Researcher: A leucine near the end of a target helix, where the nanobody's CDR1 and CDR3 loops meet, marks this site. The target is a MarR family winged helix-turn-helix transcriptional regulator from Bacillales.

Target: MNPFDKYISTLLNQANTKIHTAVKNKIAPYQLAPEQSLILFVLRLEDGLTQKEIGELLGKDKANIARMAANLEEKGFIRREQDPESRRNLKLYLTPTGSKVYEEAYSVFEEYDALISNRLTPEELKQLKILLLKLMDF

Starting nanobody: QVQLVETGGGLVQAGGSLRLSCATSGFRLSLFVGGWYRQAPGKERELVASISIDDETIYADSVKGRFTISRDNAKNTISLEMNSLKPDDTAVYYCNIVFVFGNGRSNWGQGTQVTVSS

Backbone model:
Amino acid sequence: MNPFDKYISTLLNQANTKIHTAVKNKIAPYQLAPEQSLILFVLRLEDGLTQKEIGELLGKDKANIARMAANLEEKGFIRREQDPESRRNLKLYLTPTGSKVYEEAYSVFEEYDALISNRLTPEELKQLKILLLKLMDF
Amino acid sequence: QVQLVETGGGLVQAGGSLRLSCATSGFRLSLFVGGWYRQAPGKERELVASISIDDETIYADSVKGRFTISRDNAKNTISLEMNSLKPDDTAVYYCNIVFVFGNGRSNWGQGTQVTVSS
């Protein structure tokens, strides 16, 4: 037994790592890393965001976002256009191919969320969500 | 810069109703999970209600059936309709937004006082 297994932070990290690894392995055939899939998810909700805005949402610097966006553009999953109101920013848009790849990757996420949710009663799941939100407000 | 401003608090008699509103700016509300929290004197802040980007809602047991959270992405507002208010609902109410896929950063308003008298 790991002596740190009694700590909440250790348990949360172990659960997160297990889920992240499973998702990463299942979406790899779609030529996506998990962080890249977040860019597609954000654009699916709100197309035409700038690289700066996406960096602020994800907590990543502009160079990191630009590198991931260039890679996604090379794969044909997004297109980039000059922002007419800010010459140093590019607006990102999903392509039809990128939208399709997003839907397939999202299906993987939904499958894994269902597997986790089925281990809990509906009431336990609601309480877990409340507790997790409480832990995030510090 | 992200800003949240709560309004609609005040003094109300038990059994009465209030509607809290949270004006958000500096971001696109459609990208965030929204929530209302409350803190009574001497107690920890507690979740009252949350609403996901897909409008799925979660309520604390103490308010279920009496309170309703909603949002209007076009107006950048998150609202809490409070009915059948009880003295135990007396607290400072805070709105909150979270982008759950990034670094989990929360943004909080300044709070609005709700006082329920018997």

Modeller: That leucine is L57, numbering each chain sequentially, with no antibody scheme. It forms a hydrophobic patch with target L38, F41, V42, L45 and L58. Every structure and every gain, loss or neutral effect here is a computational estimate, not a measurement. Each trial is compared with the reference, the best design so far.

Researcher: Binder F99, in CDR3, rests against target V42, L57 and L58. What does F99H do?

Modeller: It is computed to be unfavorable, and no reliable pose emerges. Histidine keeps a ring but is smaller and more polar, probably a poor match for these aliphatic side chains.

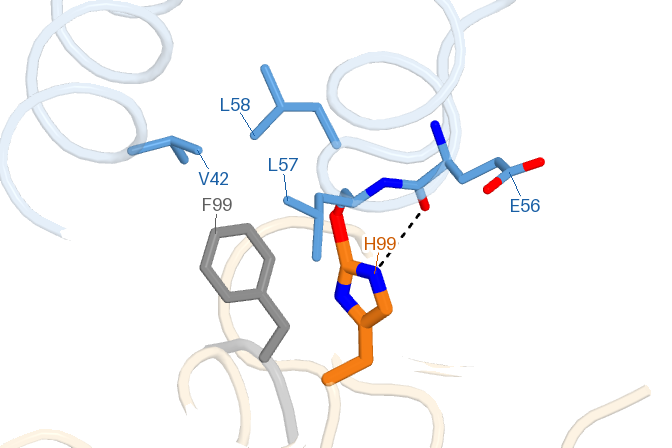
F99H beside target V42, L57 and L58, with the old side chain gray, the new one orange and target residues blue. Here and below, any dashes link polar atoms that lie close in one sampled model; a bond that most other predictions lack is treated as absent in the text.

Researcher: In CDR1, L31 touches target L45 and L57, and F32 touches L57. What about L31R with F32W?

Modeller: The pair is computed to be unfavorable, leaving the binder's placement uncertain. Either a charge on the hydrophobic patch or the bulkier ring could be responsible.

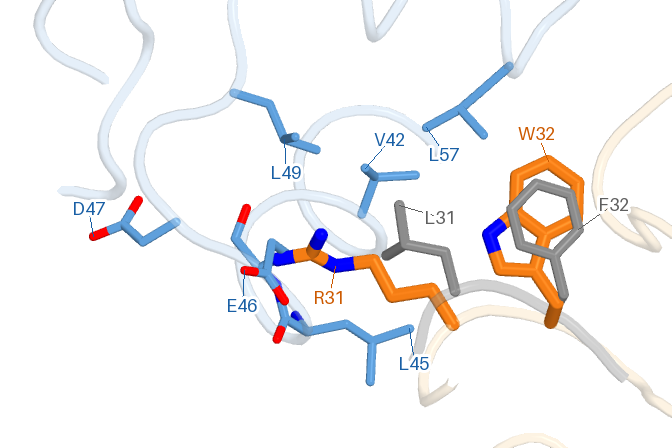
L31R and F32W, overlaid on the reference pose, near target L45, E46 and L57.

Researcher: And L31Q with F99L, replacing residues that both contact target L57?

Modeller: This is computed to be strongly unfavorable, with no dependable pose. Adding polarity and removing a ring may weaken the same cluster, though their effects cannot be separated.

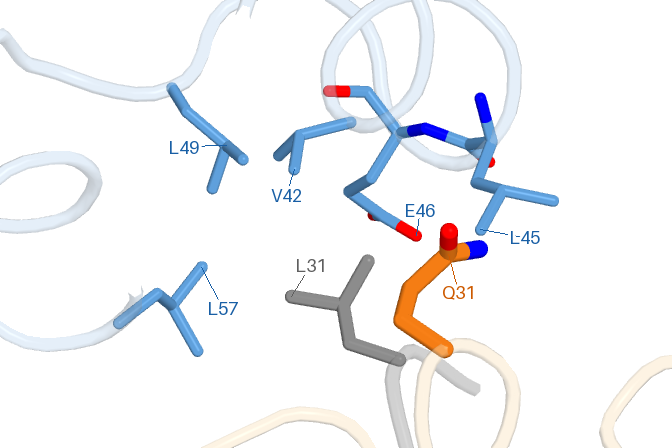
L31Q, overlaid on the reference pose, near target V42, L45 and L57.

Researcher: S50 in CDR2 only grazes target L133. How does S50G fare?

Modeller: The computed effect is neutral. Glycine has no lasting contact, while binder N103 gains one with target G59. The serine apparently contributes little.

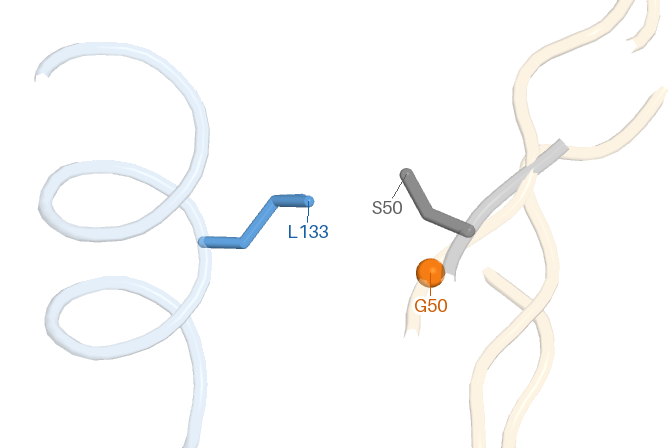
S50G beside target L133.

Researcher: N103 in CDR3 brushes target L57, L58 and G59. What happens with N103Y?

Modeller: It is computed to be neutral. Tyrosine lies against target L38 and L58, and binder R105 now touches target M136 and hydrogen bonds to its backbone. The contacts do not explain why this brings no benefit.

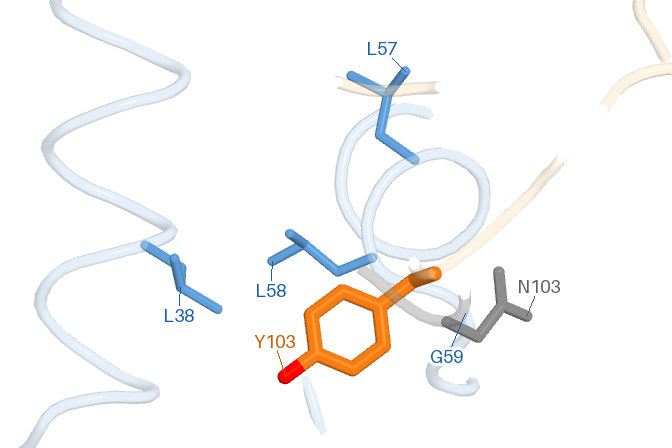
N103Y among target L38, L57, L58 and G59.

Researcher: Binder L31 meets target L45 and L57, while F101 in CDR3 covers target L38 and F41. What of L31V with F101A?

Modeller: Together they are computed to make little difference. Valine keeps both partners and alanine keeps F41. Binder F99 also reaches target F41, and binder N103 reaches target G59. Smaller nonpolar residues seem tolerated, perhaps because neighbors compensate.

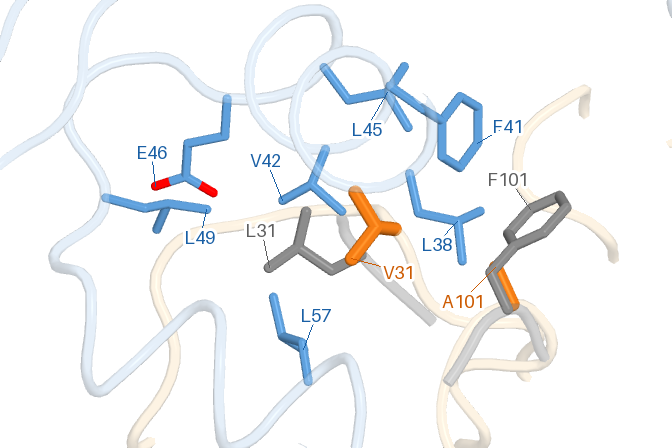
L31V and F101A with target L38, F41, L45 and L57.

Researcher: S30 in CDR1 hydrogen bonds to target E46, and S106 in CDR3 skims target M136 and D137. How about S30Q with S106G?

Modeller: The computed result is neutral, so the starting design remains the reference. Glutamine bonds to the backbone of target L45 instead, and glycine makes no stable contact. One hydrogen bond plausibly replaces the other.

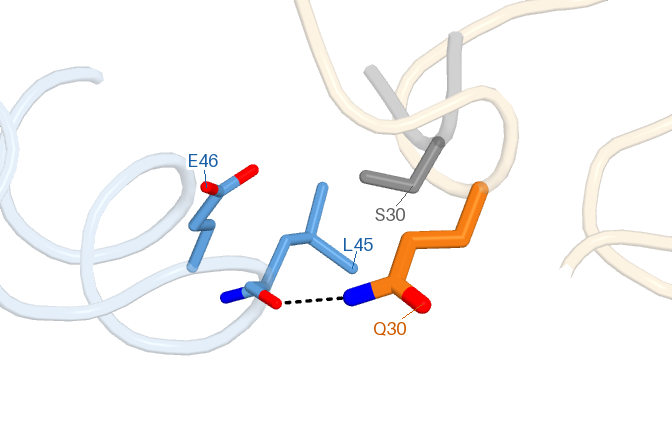
S30Q beside target L45 and E46.

Researcher: G102 in CDR3 lightly touches target L57 and L58. What does G102L give?

Modeller: That substitution is computed to be unfavorable, and the pose is unresolved. Leucine may crowd the interface, or the loop may need backbone angles that favor glycine.

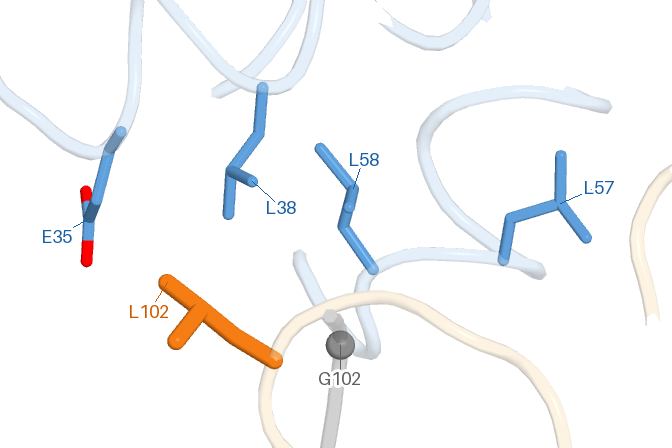
G102L, overlaid on the reference pose, near target L38, L57 and L58.

Researcher: What about F101L with S106N? The phenylalanine sits on target L38 and F41, and the serine just reaches M136 and D137.

Modeller: This pair is computed to be favorable and becomes the reference. L101 keeps both partners and adds target V42, while N106 hydrogen bonds to the M136 backbone. Binder Y37 gains target D137, and binder F32 loses L57. Leucine's branched shape, asparagine's longer reach, or both could account for it.

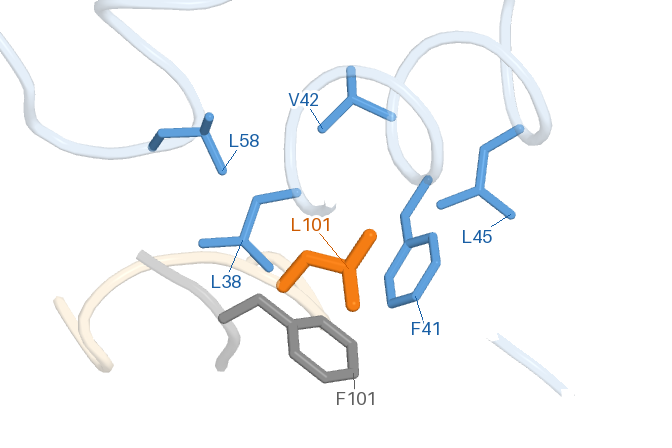
F101L among target L38, F41 and V42.

Researcher: In this reference, binder F99 contacts target V42 and L57, and Y59 in CDR2 grazes target I130. How do Y59E and F99L fare together?

Modeller: They are computed to be unfavorable. L99 touches target L57 and L58 but loses V42, and E59 holds no contact, although binder F32 regains L57. Leucine may span the patch less well, but the new charge could also matter.

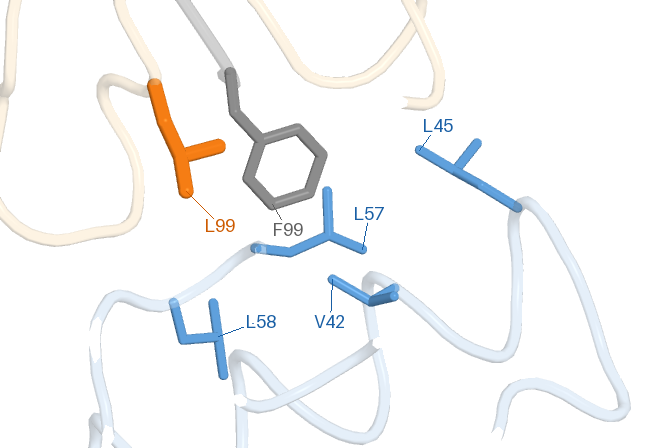
F99L with target V42, L57 and L58.

Researcher: And F99M at that same position, with N106T replacing the asparagine bonded to target M136?

Modeller: The computed effect is unfavorable. Methionine keeps only target L57, and threonine loses the hydrogen bond. Binder L31 and F32 gain L57 and binder L47 gains target I130, but binder F27 loses L57 and Y37 loses target D137. The missing ring, the missing bond or both probably outweigh the gains.

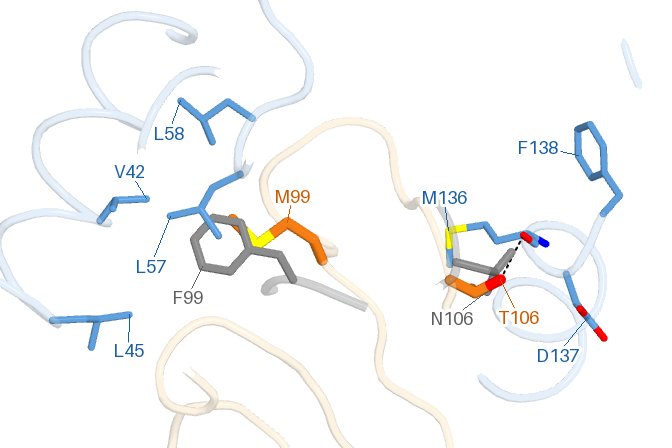
F99M and N106T with target V42, L57, M136 and D137.

Researcher: Binder L101 contacts target L38, F41 and V42, and binder N103 skims L58 and G59. What about L101F with N103D?

Modeller: This trial is computed to be neutral and is not kept. Phenylalanine gives up V42, aspartate stays peripheral, and binder F32 returns to target L57. Position 101 seems to accept either hydrophobic residue.

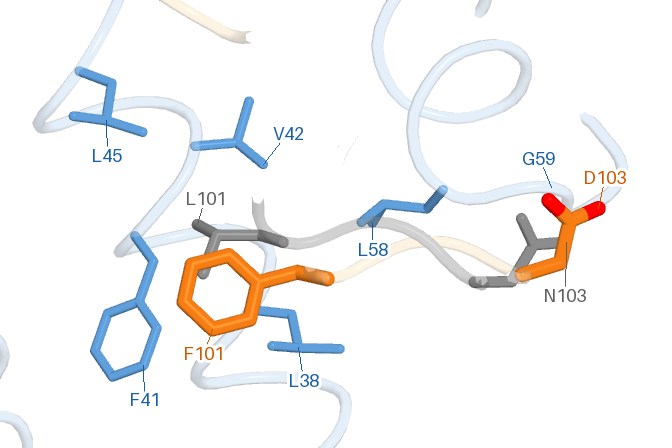
L101F and N103D with target L38, F41, V42, L58 and G59.

Researcher: V100 in CDR3 has only a glancing contact with target L45. What does V100P do?

Modeller: It is computed to be favorable and joins the reference. Proline has no persistent target contact, but binder N103 forms a backbone-to-backbone hydrogen bond with target L58, and binder F32 regains L57. Proline restricts the backbone, so it may hold the loop in a suitable shape.

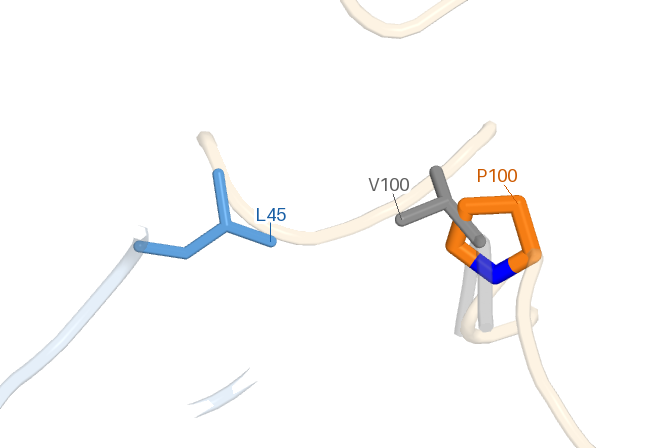
V100P beside target L45.

Researcher: Neither D55 in CDR2 nor R105 in CDR3 consistently touches the target. How about D55G with R105L?

Modeller: The combination is computed to be favorable, and both carry forward. L105 lies against target E56 and L57, and its backbone hydrogen bonds to that of L57. G55 still makes no stable contact. Binder N103 adds a backbone bond with target G59, while N106 loses its bond to target M136. Leucine may help seat the loop along the helix end, though D55G could contribute too.

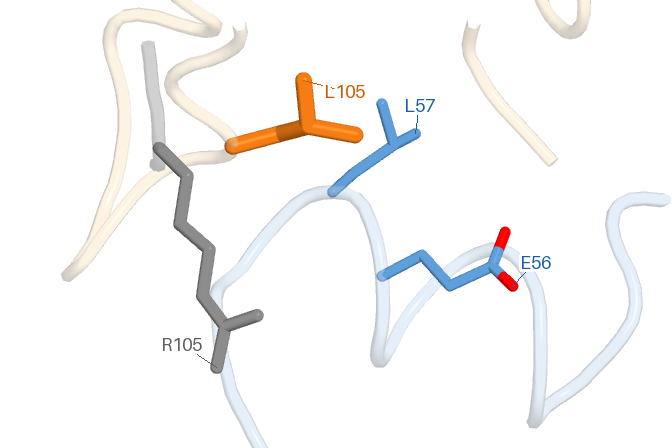
R105L beside target E56 and L57.

Researcher: I58 in CDR2 leans on target I130. What happens with I58R?

Modeller: It is computed to be strongly unfavorable, with no trustworthy pose. Arginine probably sacrifices a hydrophobic contact while bringing positive charge near target K126 and K129.

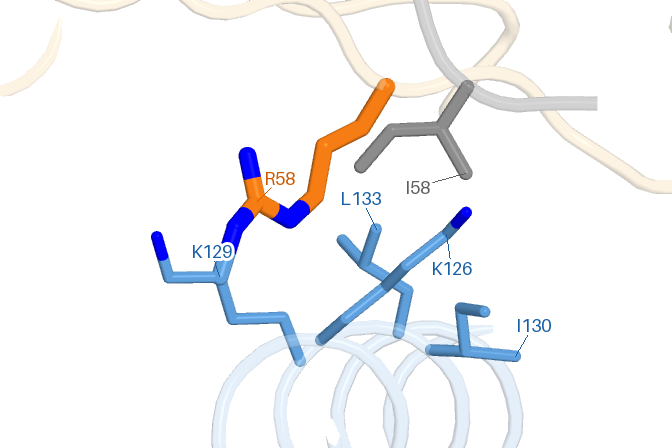
I58R with target K126, K129, I130 and L133.

Researcher: Which design comes out best?

Modeller: The one carrying D55G, V100P, F101L, R105L and S106N. It is computed to be far more favorable than the start, with moderate confidence in its predicted interface.

Final nanobody: QVQLVETGGGLVQAGGSLRLSCATSGFRLSLFVGGWYRQAPGKERELVASISIDGETIYADSVKGRFTISRDNAKNTISLEMNSLKPDDTAVYYCNIVFPLGNGLNNWGQGTQVTVSS

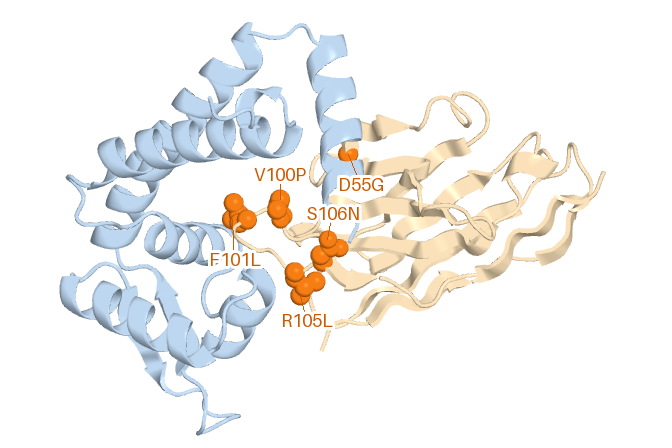
The final complex, with the target pale blue, the binder pale orange and side chains that differ from the start as orange spheres.

Researcher: What does this target want from a binder?

Modeller: The predictions favor hydrophobic cover of the patch around target L57: phenylalanine at binder position 99, and nonpolar residues at 31 and 101, where size seems less critical. Binder F27 and F32 add to that cover. They favor proline at 100, glycine over leucine at 102, and leucine at 105, seen only alongside G55, with the CDR3 backbone bonding to target L57 through G59. Beyond the patch, they favor keeping binder I58 against target I130, while binder R28 and R45 form salt bridges with target E46 and D137, respectively. They argue against arginine at 58 and histidine at 99 and, less certainly because the substitutions come in pairs, against polar residues at 31 or nonaromatic ones at 99.